Substitutions in an antibody against ferrous iron transport protein A

A proline sits in a loop of bacterial ferrous iron transport protein A, where an antibody Fv meets it with a phenylalanine ring and hydrogen-bonds to its backbone. Strands and helices supply most of the remaining site. All structures and binding effects here, however plausible, are computed rather than measured.

Target sequence: METRTLDQVKKGNFITIMHLPSGTIKVQLIRIGISEGDKVLCLERLPGGTIVIQKNRQEIAIGYDLARQIKFTAH

Starting antibody: VH: QITLKESGPTLVKPTQTLTLTCTFSGFGLSTKYNAVSWIRQPPGKALEWLASINGRDKKYNNPSLKSRLTVTKDTSKNQVVLTMTNMDPVDTATYYCARAQGHVLAGWIFSVWGQGTLVTVSS VL: DIQMTQSPSSLSTSVGDRVTITCRASQGIDLALAWYQQKPGKAPKLLIYAARILRSGVASRFSGSGSGTDFTFTISSLQPEDVATYFCQQGYSFPLTFGQGTKLEIK

Predicted starting complex, target first:
Amino acid sequence: METRTLDQVKKGNFITIMHLPSGTIKVQLIRIGISEGDKVLCLERLPGGTIVIQKNRQEIAIGYDLARQIKFTAH
Amino acid sequence: QITLKESGPTLVKPTQTLTLTCTFSGFGLSTKYNAVSWIRQPPGKALEWLASINGRDKKYNNPSLKSRLTVTKDTSKNQVVLTMTNMDPVDTATYYCARAQGHVLAGWIFSVWGQGTLVTVSS
Amino acid sequence: DIQMTQSPSSLSTSVGDRVTITCRASQGIDLALAWYQQKPGKAPKLLIYAARILRSGVASRFSGSGSGTDFTFTISSLQPEDVATYFCQQGYSFPLTFGQGTKLEIK
Repeated sequence: METRTLDQVKKGNFITIMHLPSGTIKVQLIRIGISEGDKVLCLERLPGGTIVIQKNRQEIAIGYDLARQIKFTAH
Repeated sequence: QITLKESGPTLVKPTQTLTLTCTFSGFGLSTKYNAVSWIRQPPGKALEWLASINGRDKKYNNPSLKSRLTVTKDTSKNQVVLTMTNMDPVDTATYYCARAQGHVLAGWIFSVWGQGTLVTVSS
Repeated sequence: DIQMTQSPSSLSTSVGDRVTITCRASQGIDLALAWYQQKPGKAPKLLIYAARILRSGVASRFSGSGSGTDFTFTISSLQPEDVATYFCQQGYSFPLTFGQGTKLEIK
């Protein structure tokens, strides 16, 4: 099993979110619908490292410095 | 490497129209999560956001200046153009263009800035 | 419009001291708060976004905290190169707005 951070995800891959940074950031991510165990699609990788993921037709842009704190597994 | 640079006149007379060009490299304007924004700073004073245009041609203008501002883009030249009408001495400021990024927690942030250009408005 | 109120407007302190700057939003902005450093004659530099996420390449002595309306920027041990004006910016809603800035000097 290989666990990587979200800044390394490839466009077009389905992934499972394994770990969110603890504290207020995690609480706010959960509030907007991002939880550990979620299956999401990587829609885009933008210059500068922003990752766009899709969950239930919702698109979510995650900046590089946050993306590298979120762990995922690919299937 | 992402860079942005402002170009245009440095001296403008009252009532004239200012046109500034932002030439950028290292990124494209192709998504709604990337934008180029114009921000100004009068000498010794606070920063004021003026306008933004994203990769899907969505435009945002500061409502305090709304009828005076036009922002457009030319993706073939990696340029964004700000036009500001009816210039007045109070508009004297350093004008910056910046790469703006939309972020799920931070909203809009200005991740990379041009060096700025001082525009003086005087008779 | 969301007004950002920064305090203090200026601060003079010694190398090695802890520096604290506050920013208050006129309405709730969740975590949508960024901190910038601006040295004289230079463009602003983004240090912190989402109230507490340190930008890659920024020194670890810089930190941020808060949510909602009350936010704090901290330099744990002031260094000579930290002399600058610091300001907050809300990214929550248009028009995007900045605090008035805090000028930081060394005694």

The prefixes H: and L: mark the antibody's heavy and light chains, and unprefixed residues belong to the target. Numbering is sequential along each chain. Each variant is built on the baseline, the best design so far, and compared with it.

The first variant combines H:H103→D in CDR-H3 with L:L31→F in CDR-L1. The histidine hydrogen-bonds to the backbone of G63 and rests on L66, while the leucine lies against helix residues T24 and Q28. After these substitutions, the target is predicted to be bound less well than by the baseline. No reliable pose emerges, and this pairing cannot show which change is responsible.

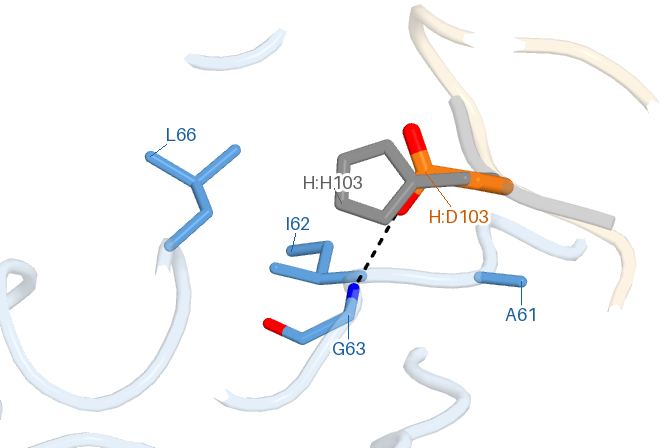
H:H103→D, with the old side chain gray, the new one orange, and target residues A61, I62, G63 and L66 blue. The close-ups each come from a single predicted structure, whose polar contacts are dashed; the text goes by what most predictions agree on, which may be fewer bonds.

L:R55→A shortens a CDR-L2 arginine that only grazes D65. The predicted outcome is a loss of affinity. The new contacts are uncertain, but a positive charge may help near that aspartate even without close packing.

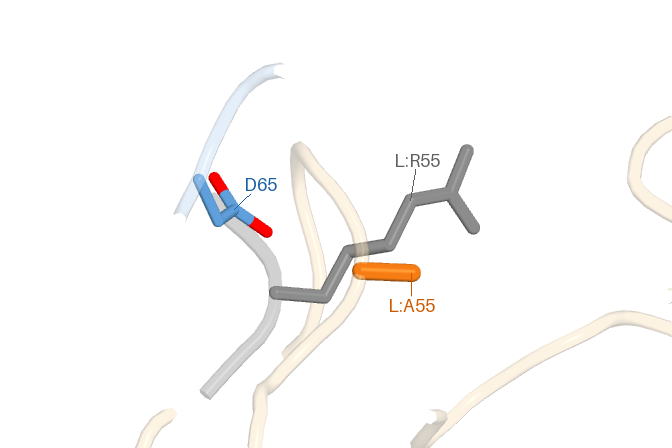
L:R55→A beside target D65.

L:L31→F now comes alone, replacing the leucine against T24 and Q28. Against the baseline, it loses on predicted affinity. There is no dependable pose, though a rigid ring may fit this helix surface poorly. Since this substitution is harmful by itself, the first variant says little about aspartate at H:103.

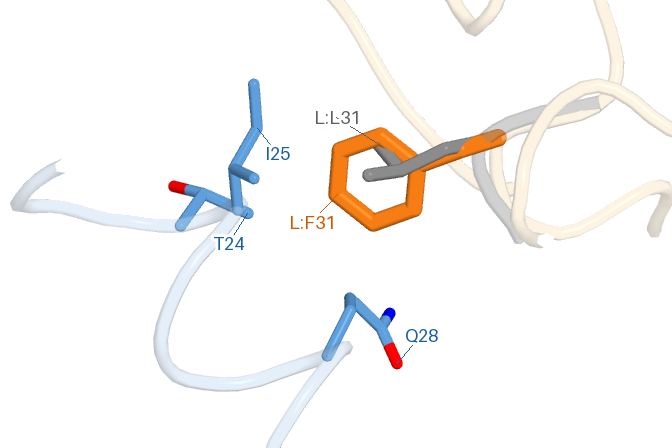
L:L31→F with target T24, I25 and Q28.

L:R55→F puts an aromatic ring in place of the arginine at the edge of D65. With this change, the target is expected to be bound more weakly, and the pose is unresolved. Both a small and a bulky neutral residue fall short, suggesting that arginine's charge or polarity matters more than its size.

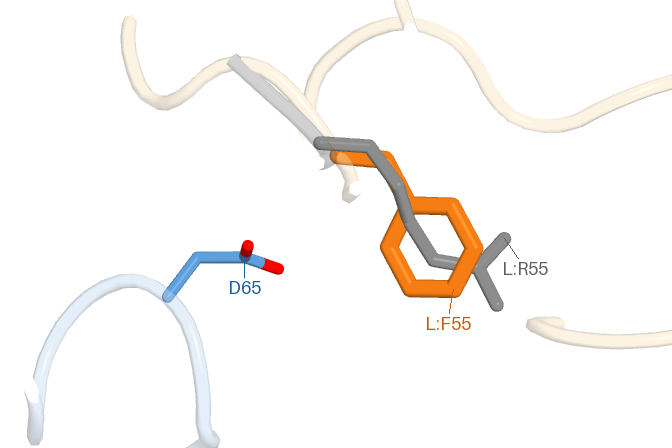
L:R55→F laid onto the baseline pose, near target D65.

H:K32→M exchanges a CDR-H1 lysine that brushes E59 for an uncharged side chain of similar length. The prediction is lower affinity. No trustworthy contacts are available, but lost attraction to the target's glutamate is a plausible cause.

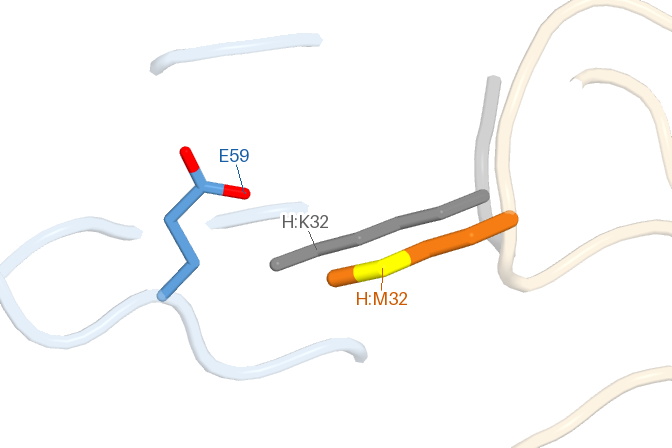
H:K32→M beside target E59.

L:R52→D reverses the charge of a CDR-L2 arginine that hydrogen-bonds to T24 and lies across T24 and I25. This variant trails the baseline in computed affinity and cannot be placed with confidence. Aspartate is short and has little nonpolar surface, so it may be a poor neighbour for I25.

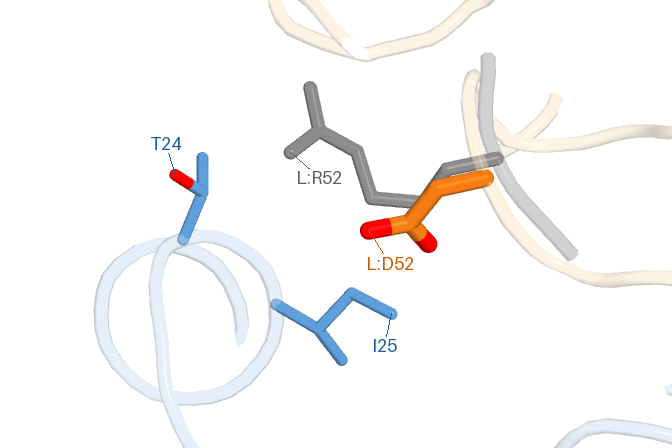
L:R52→D with target T24 and I25.

L:I53→N alters the adjacent isoleucine, which nestles among I25, D65 and L66. Following the substitution, the target is predicted to be held less tightly. The geometry is uncertain, but a polar amide probably cannot replace hydrocarbon between the target's isoleucine and leucine.

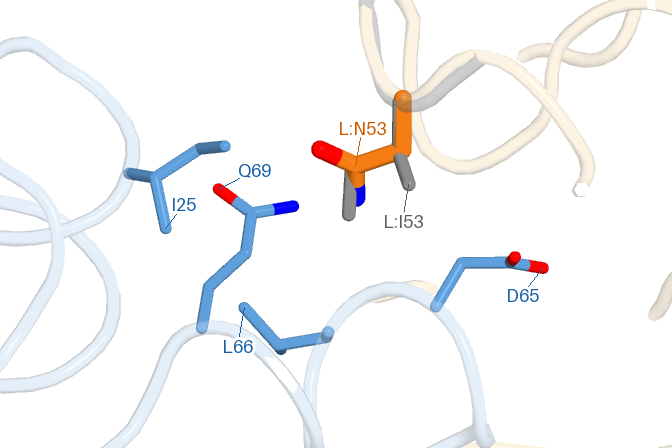
L:I53→N laid onto the baseline pose, with target I25, D65, L66 and Q69.

H:G26→M is next paired with L:I53→N. The CDR-H1 glycine scarcely reaches the loop proline, P47, while the isoleucine contacts I25, D65 and L66. The computed result is a drop in affinity, without a reliable pose. Methionine does not rescue the asparagine, and its own effect is unknown. The starting antibody remains the baseline.

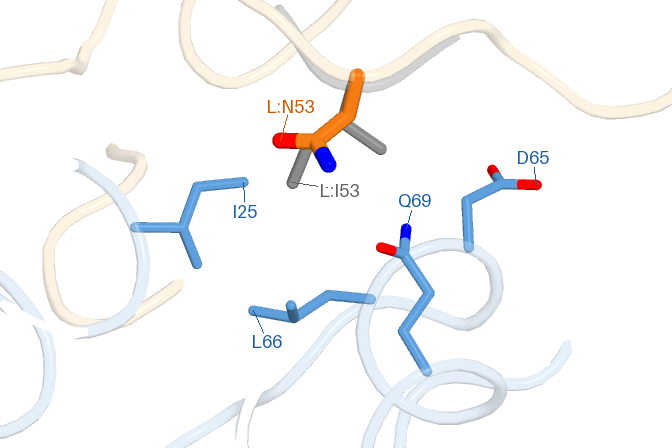
L:I53→N from the paired variant, laid onto the baseline pose with target I25, D65, L66 and Q69.

Another pair joins H:Y33→F with L:R52→E. The CDR-H1 tyrosine touches strand residues L46, V52 and A61 and hydrogen-bonds to E59, while the arginine bonds to T24 and covers I25. Against the baseline, this variant wins on predicted affinity by a wide margin, and both substitutions are carried forward.

H:F33 gives up the hydrogen bond and the L46 contact, settling against V52, E59, I60 and A61. L:E52 leaves T24 but stays on I25, and elsewhere L:D30 gains packing and a hydrogen bond with Q28. Removing the hydroxyl may let the ring sit better on the largely nonpolar strands. Glutamate, one methylene longer than aspartate, may touch I25 while holding its charge clear. Neither substitution is tested alone, so the credit cannot be divided.

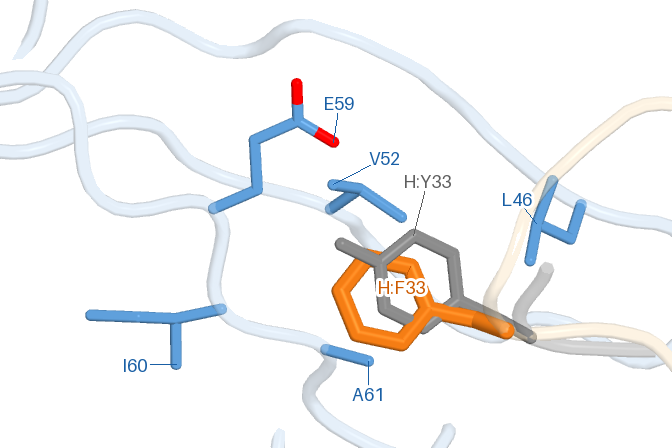
H:Y33→F with target L46, V52, E59, I60 and A61.

H:H103→L replaces the CDR-H3 histidine, which in this baseline touches I62 and hydrogen-bonds to the G63 backbone. With leucine there, the target is predicted to be bound far better, and the variant becomes the baseline.

The leucine lies against A61 and G63, and its neighbour H:V104 gains contact with I62 while leaving I32. H:L105 loses L66, and L:D30 loses its hydrogen bond to Q28. A polar group must shed water to enter an interface, and a hydrogen bond does not always repay that cost. Leucine probably covers this surface more cheaply and lets the loop settle along the strand.

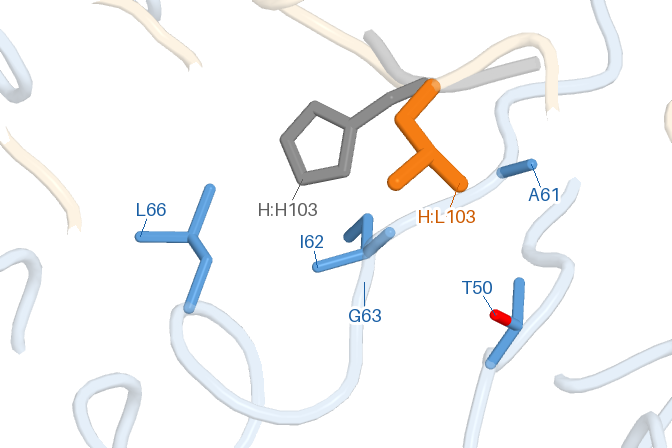
H:H103→L with target T50, A61, I62, G63 and L66.

L:E52→V puts a small branched hydrocarbon where glutamate meets I25. The variant ties with the baseline on modelled affinity, so glutamate stays. Valine also touches I25, which suggests that this position needs some nonpolar contact and does not depend on a negative charge.

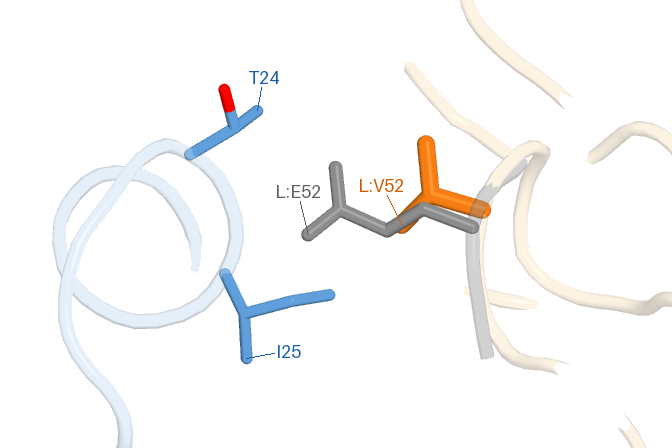
L:E52→V with target T24 and I25.

H:Q101→E turns the amide of a CDR-H3 glutamine, hydrogen-bonded to T50, into a carboxylate. The predicted outcome is a gain of affinity, and the substitution joins the baseline. Glutamate keeps the same partner, so the contacts alone do not explain the gain. A charged acceptor may form a stronger bond with the threonine hydroxyl.

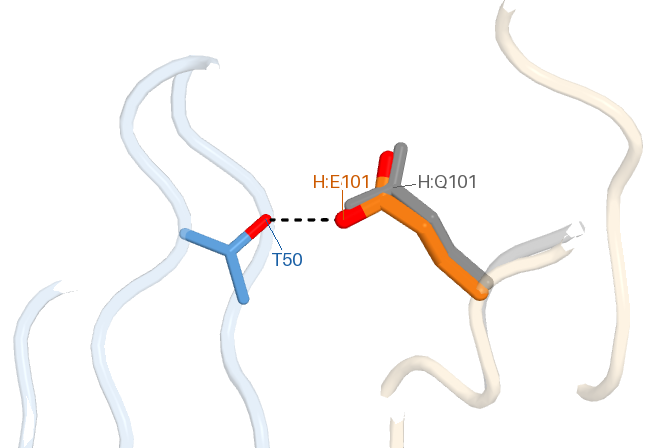
H:Q101→E beside target T50.

L:S56→D changes a CDR-L2 serine that leans on Y64 and hydrogen-bonds through its backbone to D65. Afterwards, the target is expected to be bound about as well as by the baseline, which stays unchanged. Aspartate preserves these contacts and adds a salt bridge to R68. Water may compete for the charges enough to cancel any benefit.

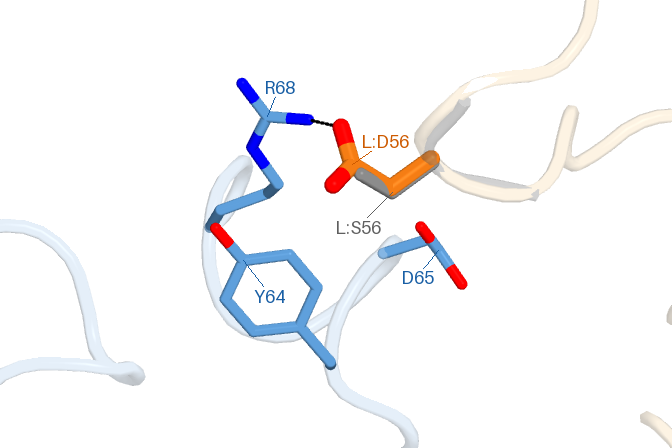
L:S56→D with target Y64, D65 and R68.

L:S56→A removes the hydroxyl from the same serine beside Y64 and D65. The prediction is essentially no change in affinity, and serine is retained. Alanine keeps the packing and the backbone bond, so the hydroxyl appears dispensable.

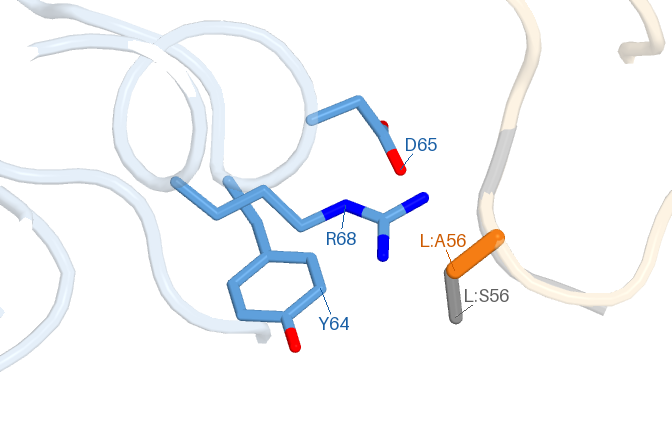
L:S56→A with target Y64, D65 and R68.

L:S56→E places a longer acidic side chain where serine meets Y64 and D65. It roughly matches the baseline on computed affinity and is not adopted. The same contacts persist, without a bridge to R68. This position is probably tolerant because its hydrogen bond comes from the main chain.

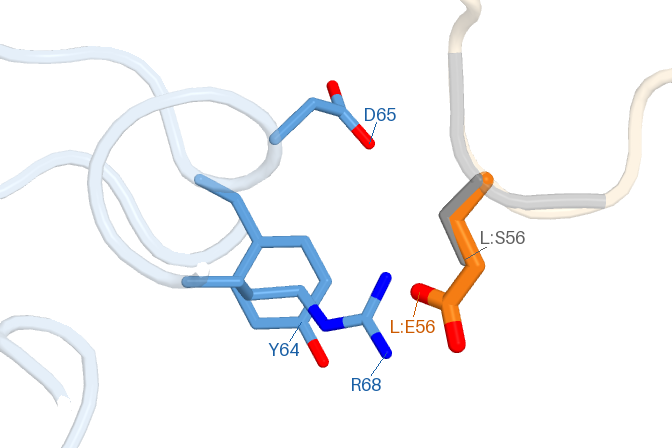
L:S56→E with target Y64, D65 and R68.

The best design overall carries H:Y33→F, H:Q101→E, H:H103→L and L:R52→E. It is predicted to bind far better than the starting antibody, and its interface is modelled with confidence.

Final antibody: VH: QITLKESGPTLVKPTQTLTLTCTFSGFGLSTKFNAVSWIRQPPGKALEWLASINGRDKKYNNPSLKSRLTVTKDTSKNQVVLTMTNMDPVDTATYYCARAEGLVLAGWIFSVWGQGTLVTVSS VL: DIQMTQSPSSLSTSVGDRVTITCRASQGIDLALAWYQQKPGKAPKLLIYAAEILRSGVASRFSGSGSGTDFTFTISSLQPEDVATYFCQQGYSFPLTFGQGTKLEIK

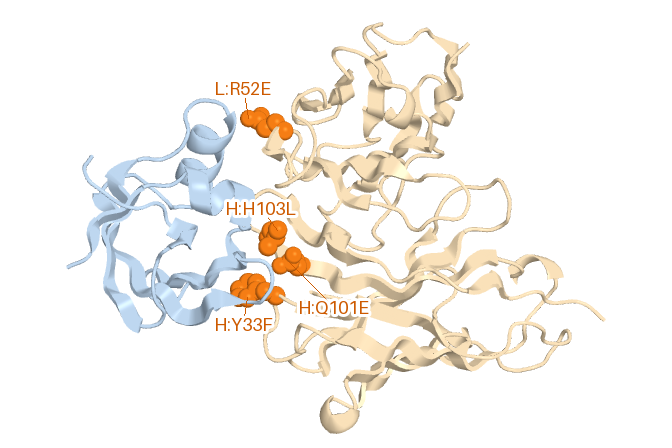
The whole final complex, with the target pale blue, the antibody pale orange, and side chains that differ from the start as orange spheres.

Against this target, the predictions favor nonpolar side chains over the strand surface around A61: phenylalanine at H:33, leucine at H:103, and H:V104, whose backbone pairs with that of A61. The evidence for the leucine is direct, whereas the phenylalanine is tested only in a pair. Nearby, T50 prefers glutamate to glutamine at H:101. Other contacts come from positions never varied: H:I2, H:F27 and H:R99 hold P47, H:L105 covers I25, Q28 and L29, and L:Y49 hydrogen-bonds to D65.

Along the helices, the predictions favor leucine at L:31, isoleucine at L:53, and a side chain at L:52 that can lie against I25, such as glutamate or valine. They also favor keeping the positive charges of H:K32 and L:R55 near E59 and D65, while L:56 accepts serine, alanine or either acid. The changes they advise against are neutralizing those positive residues, an aromatic ring at L:31, aspartate at L:52 and a polar amide at L:53.